Student: The target is the SiaC family regulatory phosphoprotein domain-containing protein from Thermodesulfobacteriota.

Target sequence: MNHLILDATKSTPSVHFDAATGVLELKGKSYPENAARYYEPILQWVNECLNECEDKGIVLNLEMIYLNSSSSKAFLNLFDMLDRFAKKGRKVVINWRYLEDNDTALECGEEFMEDLEAVTFNLVKIENE

Starting minibinder sequence: SEEEEYRRLMERADEAMEIKREVAAEVAGLGVELLGRIYAKSPDDVTIVIDVVDEDGGEREFIYKLGEDPEELKEEIKEDIKRFVEEEERRQ

Here is the predicted structure of the unmutated complex.
Amino acid sequence: MNHLILDATKSTPSVHFDAATGVLELKGKSYPENAARYYEPILQWVNECLNECEDKGIVLNLEMIYLNSSSSKAFLNLFDMLDRFAKKGRKVVINWRYLEDNDTALECGEEFMEDLEAVTFNLVKIENE
Amino acid sequence: SEEEEYRRLMERADEAMEIKREVAAEVAGLGVELLGRIYAKSPDDVTIVIDVVDEDGGEREFIYKLGEDPEELKEEIKEDIKRFVEEEERRQ
């Protein structure tokens, strides 16, 4: 399985998906002009990882400063995929990291958590510098 | 060893990322945004996918393999981007 790496841009997050450890990280802001196209290869990679590495646990670390609505929809699709595999017994942990003064990010994470059944979804407060 | 192979793989992935960053800096004045993806399977199998988006919504995907000559690869990528920009200008 390939590792997948994307640098952050002004409107898209950094992505570092480590196939060897199963630790997947997204960090930054997300408001691409076409979120569905931007996230398509990312979702495809995760799907392939879940199918190829059936015994490996997945840890998804998300530190999003801002998400627009189309990016949130892409995250819902990602989380639904992960939850379906977790219902089949795959160990999946999602860590939603939010800055302590970012109430919008906290509320976004709380909304995502409500719809998930089998994944472990952690709301992780991080302190401002 | 597996640890040694992993370290070499990550070094090659970093090299690929740096090439994309340098190209992005050199073409910043052409009115395009670059979205780069690095797929790293082994130290000798690293793929760079670059999506180029211009201000008018034109877009193009370019795929490269990381070789042994980073300067040659940088020049190839810049030429492809410049050609894309010229083609989009003609279409307008």

All structures and binding effects here are predicted by a model, and none is an experimental result.

What happens with L9S and E33Y in the binder?

Tutor: Predicted affinity falls sharply. The binder's L9, in its first helix, rests against target H3, while its E33, in the first strand, has no stable partner. The new design cannot be placed reliably on the target. Serine may be too small to cover H3, but either change could be responsible.

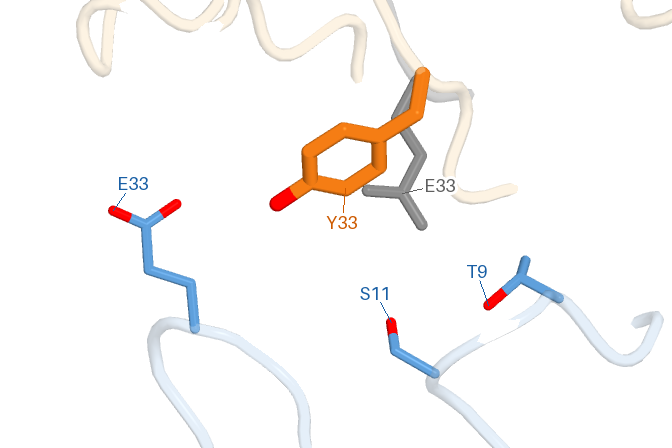
E33Y near target T9, S11 and E33, with the old side chain gray, the new one orange and target residues blue. Dashes in these pictures mark polar contacts in a single prediction; the text goes by what most predictions agree on, which may be fewer bonds.

Student: What about L35N and G36L in that strand?

Tutor: Predicted affinity is essentially unchanged. Binder position 35 grazes target T9 either way, and leucine at 36 only brushes target I5, L6 and D7. Binder Y6 loses its hydrogen bond to target D18, and binder M17 its contact with I5, at no evident net cost. The starting design remains the baseline.

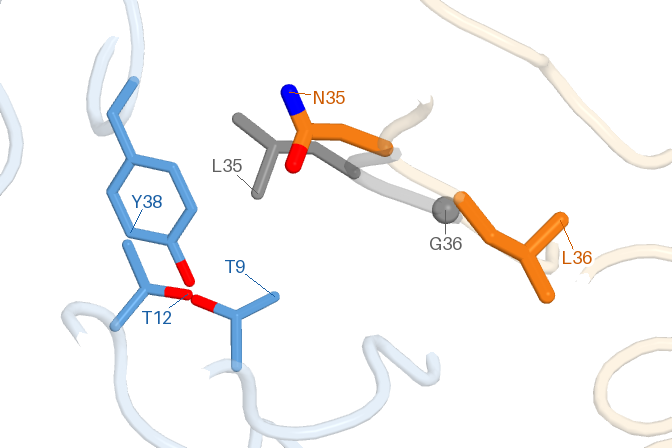
G36L and L35N with target T9, T12 and Y38.

Student: And A13V with M17A, in the first helix?

Tutor: Predicted affinity is much lower. Binder M17 lies across target I5, L6 and D7, whereas A13 just reaches I5. No dependable complex emerges after the changes. Alanine probably leaves that stretch uncovered, though valine might also crowd it.

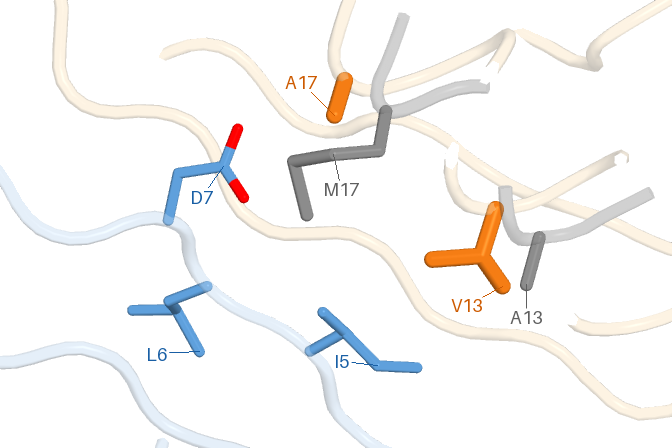
M17A and A13V beside target I5, L6 and D7.

Student: How do K20Y and D51A fare?

Tutor: Predicted affinity rises, and this design becomes the baseline. Binder K20 only skims target D7, and neither the new tyrosine nor position 51, in the second strand, keeps a steady hold on the target. Binder L35 does gain packing against target Y38, so the benefit may be indirect.

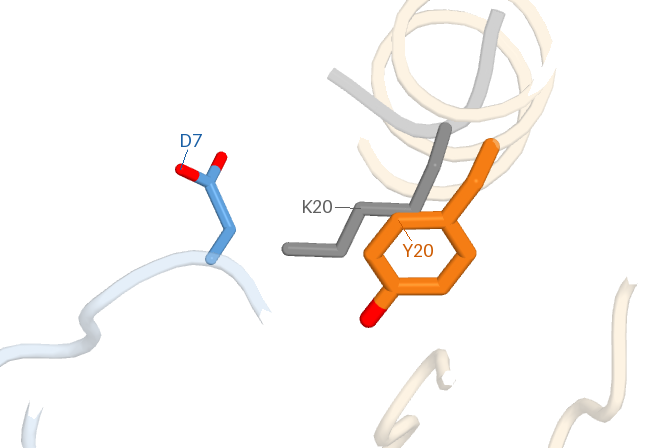
K20Y near target D7.

Student: From there, what do G36V and I38Y do?

Tutor: They lower predicted affinity greatly. The backbone of binder I38 hydrogen-bonds to that of target I5, pairing the two strands, and G36 sits close to target I5 and L6. The variant's placement is uncertain; larger side chains may obstruct that pairing.

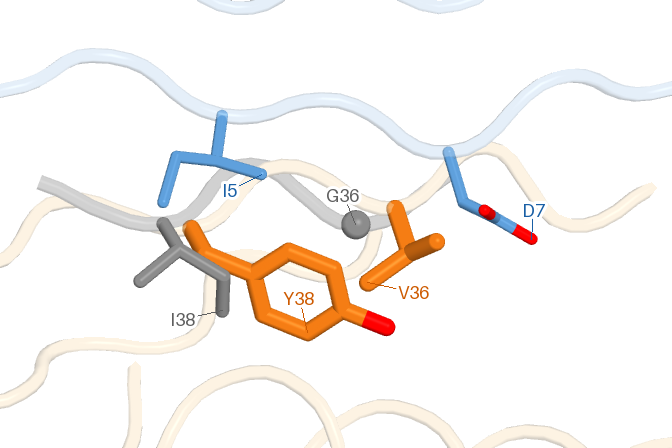
I38Y and G36V with target I5 and D7.

Student: What about E33M with I38L?

Tutor: Predicted affinity falls steeply, with no clear binding arrangement. Methionine removes a negative charge near the target's own E33, which in principle relieves repulsion. Leucine, however, favors strands less than isoleucine and might unsettle the pairing with target I5. The two effects cannot be separated here.

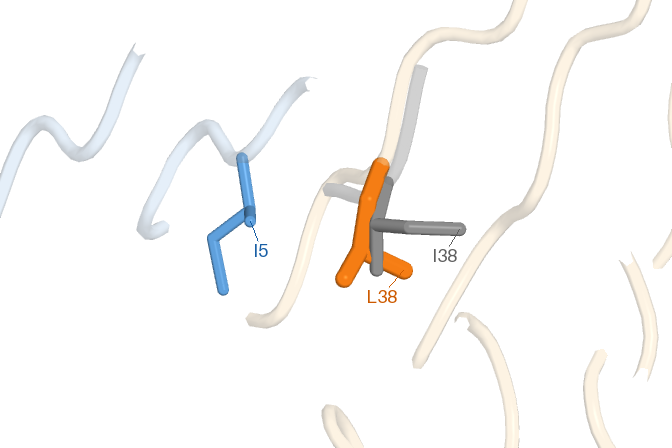
I38L overlaid on the baseline pose, beside target I5.

Student: And A13L with G36A?

Tutor: This design has far lower predicted affinity and no trustworthy fit. Both original residues lightly touch target I5, and G36 also approaches target L6. Added bulk may hold the binder away, although such faint contacts say little about the cause.

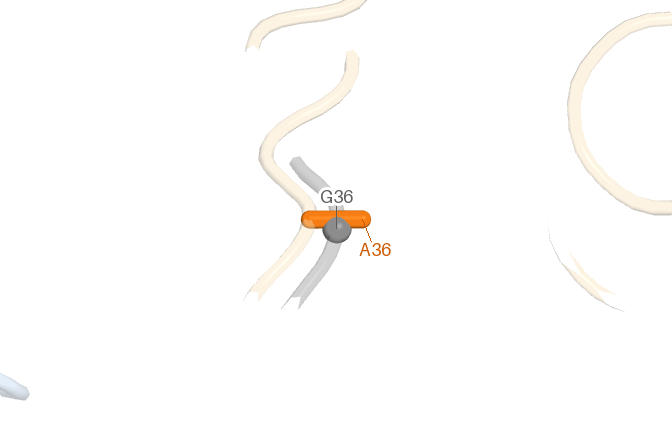
G36A on the baseline pose, with no target residue near enough to draw.

Student: Suppose M10N, R21Y and I38V come together?

Tutor: Predicted affinity falls a long way. In the baseline, binder M10 brushes target I5 and H16, R21 forms a salt bridge with target D7, and I38 pairs with I5. The new contacts are uncertain, but tyrosine cannot supply the bridge's positive charge, which is one plausible cost.

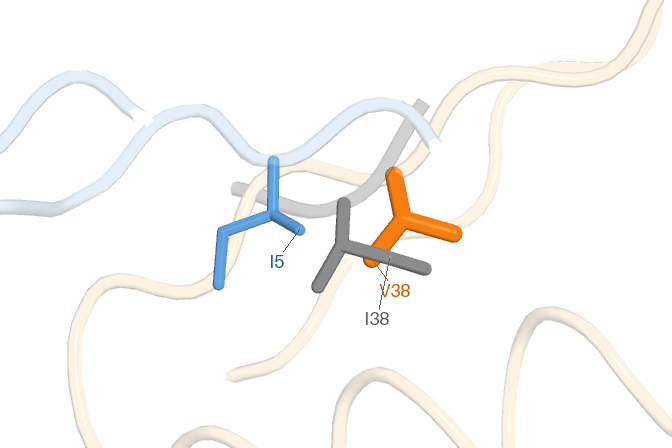
I38V next to target I5.

Student: What comes of Y6F, A13E and R37K?

Tutor: Much lower predicted affinity, and no settled complex. Phenylalanine lacks the hydroxyl that binder Y6 offers target D18. Glutamate at 13 puts a charge near the hydrophobic target I5, and lysine may not reproduce how binder R37 lies against target L6 and P41. Any of these could contribute.

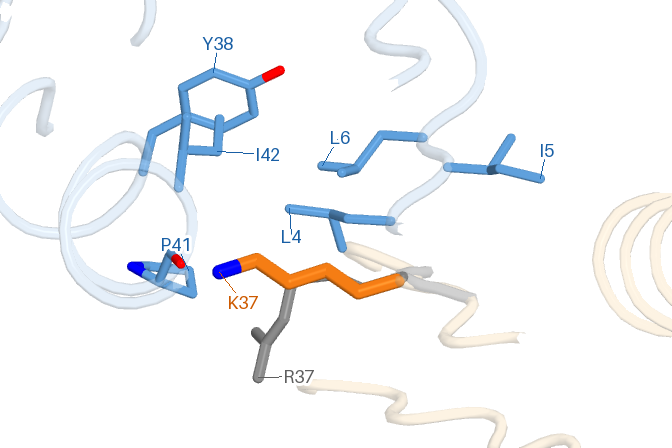
R37K overlaid on the baseline pose, with target residues including L6 and P41.

Student: How about V53S and E59W?

Tutor: Predicted affinity is higher, so both join the baseline. Binder position 59, in the third strand, trades a salt bridge with target R37 for packing against it. A broad aromatic ring suits arginine's flat, charged end, which may explain the gain. Binder position 53 has no lasting target contact before or after, but its contribution cannot be excluded.

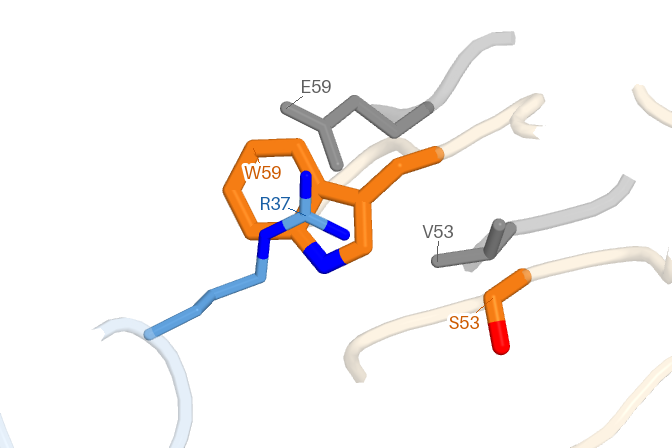
E59W and V53S with target R37.

Student: What do M17Q and K41P give?

Tutor: A large fall in predicted affinity, with the binding mode unresolved. Binder M17 covers target I5, L6 and D7, and K41 leans on target N2. Glutamine is more polar than methionine, while proline restricts the backbone and could distort the pairing strand.

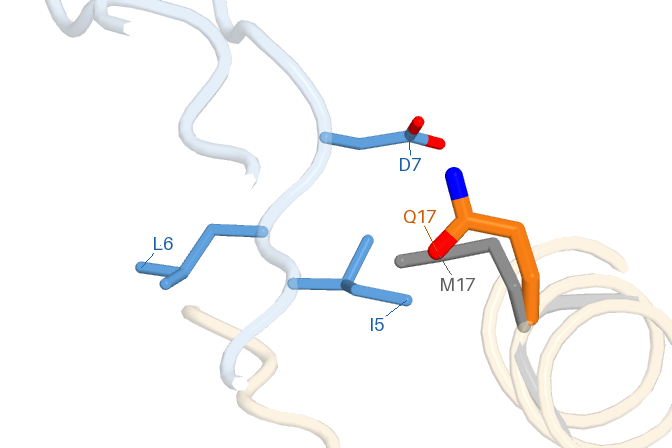
M17Q placed on the baseline pose, by target I5, L6 and D7.

Student: And R37H with A40S?

Tutor: Predicted affinity is far lower. Binder R37 normally contacts target L6 and P41, and A40 makes a backbone hydrogen bond with target H3. The variant has no reliable placement. Histidine may lack arginine's reach; serine could still make the backbone bond, though it is not necessarily harmless.

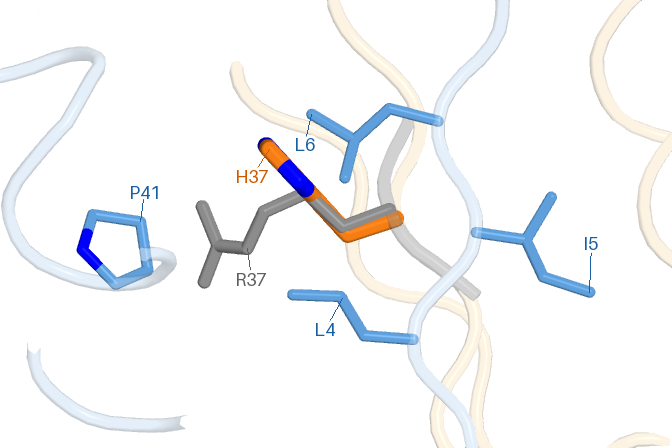
R37H on the baseline pose, with target L4, I5, L6 and P41.

Student: What if I38V is paired with A40Y?

Tutor: Predicted affinity falls heavily. Both backbone bonds survive, and the new tyrosine even presses against target H3 and I5. But binder Y6 loses its contacts with target H3 and D18, including the hydrogen bond, and binder E33 lies near the like-charged target E33. The added ring may displace Y6, costing more than it supplies.

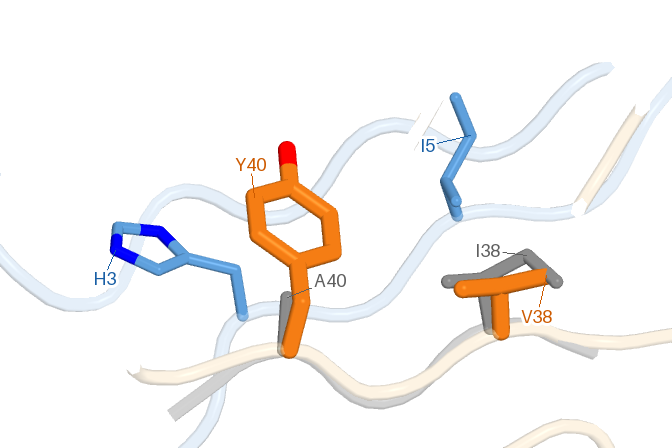
A40Y and I38V beside target H3 and I5.

Student: How does L9R with R37E turn out?

Tutor: Its predicted affinity is much lower, and its position on the target is unclear. Binder L9's hydrophobic contact with target H3 is at stake, as is binder R37's with target L6 and P41. A shorter, acidic side chain probably covers that nonpolar patch poorly.

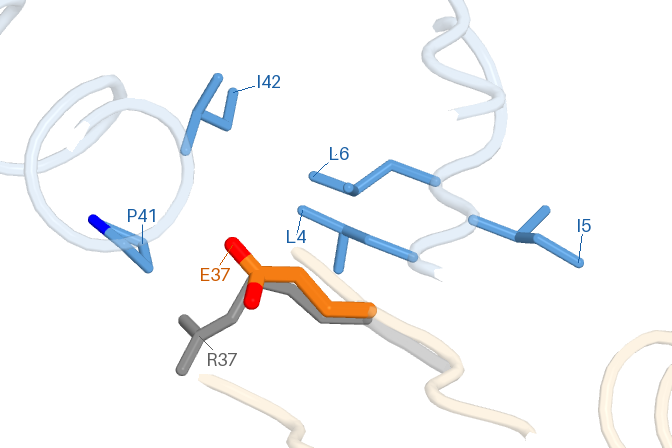
R37E superimposed on the baseline pose, near target L4, L6 and P41.

Student: And R37E alongside R21H and L35F?

Tutor: Predicted affinity again falls sharply, without a credible complex. Besides altering the contact with target L6 and P41, the design replaces the arginine that bridges to target D7. It also puts a rigid ring where binder L35 fits against target L6 and Y38, so no single cause stands out.

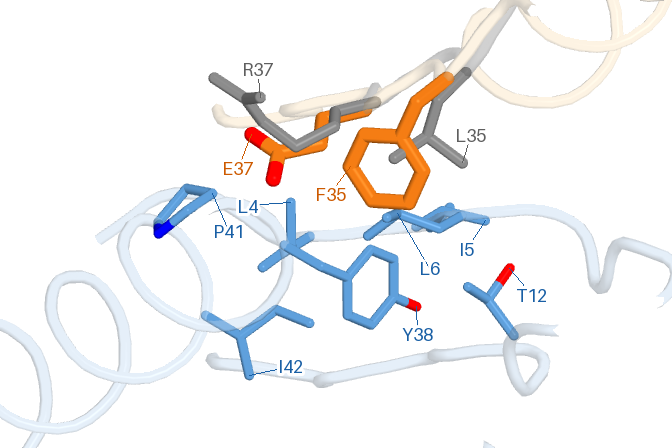
L35F and R37E on the baseline pose, with target residues including L6, Y38 and P41.

Student: What about M17L, G36A and I81V?

Tutor: Predicted affinity rises, making this the baseline. Binder L17 keeps only target D7 of methionine's packing partners, A36 grazes target I5 and L6, and position 81 in the second helix has no steady target contact. Binder M10 gains packing against I5, while Y6 and L35 lose some of theirs. These contacts do not clearly explain the gain. G36A is tolerated here, hinting that A13L was the earlier difficulty.

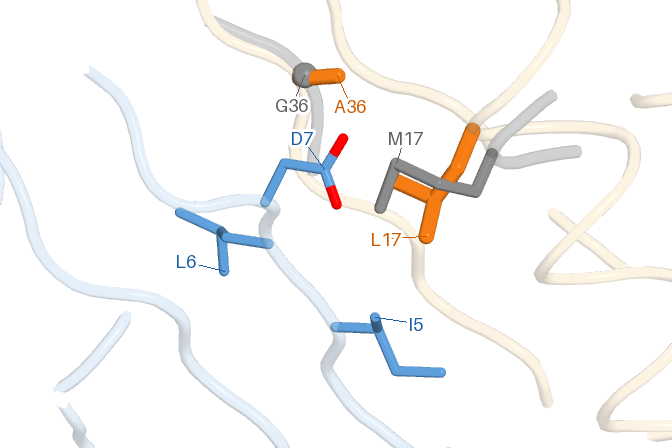
M17L and G36A with target I5, L6 and D7.

Student: What follows from E33I and W59Y?

Tutor: Far lower predicted affinity, with no well-defined fit. Binder E33 only skims target T9 and S11, whereas W59 rests on target R37. Tyrosine's smaller ring may cover the arginine less well, or isoleucine may suit those polar neighbors poorly.

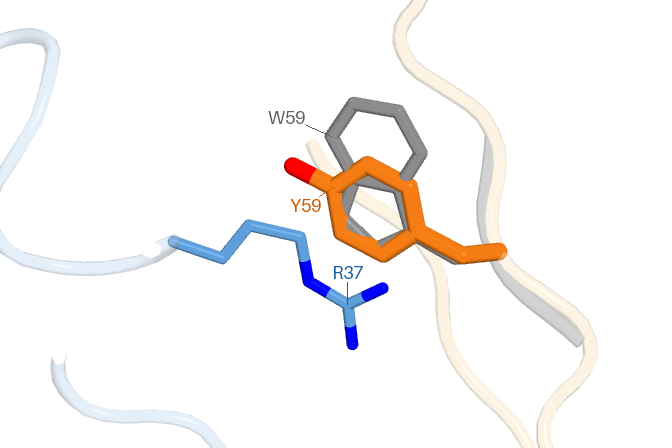
W59Y overlaid on the baseline pose, beside target R37.

Student: And Y6L with L35Q?

Tutor: Predicted affinity falls greatly. Leucine at binder position 6 hardly reaches target H3 and loses the hydrogen bond to target D18. Glutamine at 35 keeps target Y38 but loses T9. Reduced packing may matter, since the earlier L35N and G36L design loses the D18 bond with little net effect.

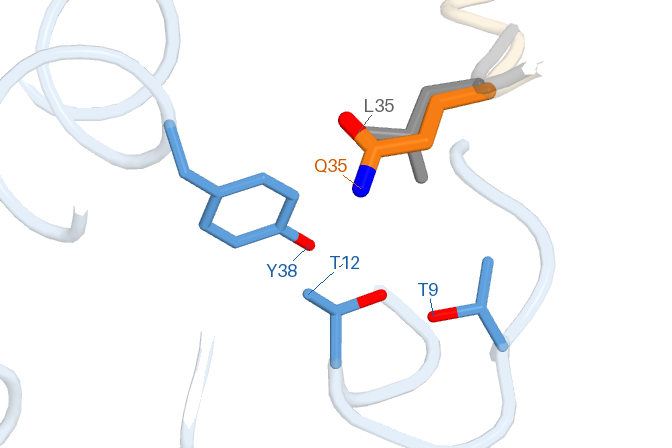
L35Q near target T9, T12 and Y38.

Student: How do L35M, Y39R and W59E fare?

Tutor: Predicted affinity is much lower, and the new contacts cannot be established. In the baseline, binder L35 meets target T9 and Y38, Y39 nestles against target N2, L4 and W45, and W59 covers target R37. Replacing both aromatic residues with charged ones plausibly removes useful packing.

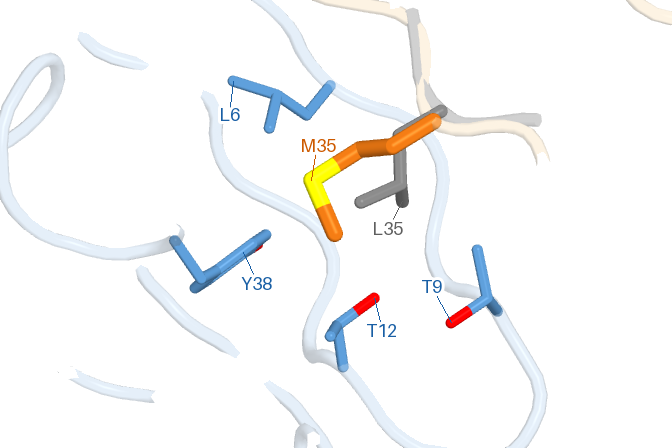
L35M on the baseline pose, with target L6, T9, T12 and Y38.

Student: Which design is best overall?

Tutor: The one carrying M17L, K20Y, G36A, D51A, V53S, E59W and I81V. Its predicted affinity is far higher than the starting design's, and its interface is modelled with confidence.

Final sequence: SEEEEYRRLMERADEALEIYREVAAEVAGLGVELLARIYAKSPDDVTIVIAVSDEDGGWREFIYKLGEDPEELKEEIKEDVKRFVEEEERRQ

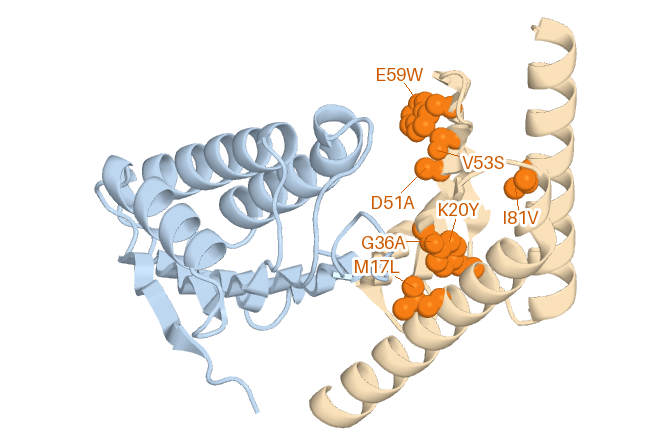
The final complex, with the target pale blue, the binder pale orange and side chains that differ from the start as orange spheres.

Student: What does this target want from a binder?

Tutor: The predictions favor a binder strand whose I38 and A40 pair through the backbone with target I5 and H3. Around them, they favor leucine at 35 against target T9 and Y38, a long arginine at 37 over target L6 and P41, tyrosine at 39 against target N2, L4 and W45, and lysine at 41 beside N2.

On the binder's first helix, they favor tyrosine at 6 for target H3 and D18, hydrophobic side chains at 9, 10 and 17, and a positive charge at 21 for target D7. Tryptophan at binder position 59 appears to suit target R37.

Because the changes come in groups, each preference is an inference. The predictions argue against enlarging binder position 13, replacing its R37 or I38, placing a bulky ring at 40 or proline at 41, and making 9 or 17 small or polar.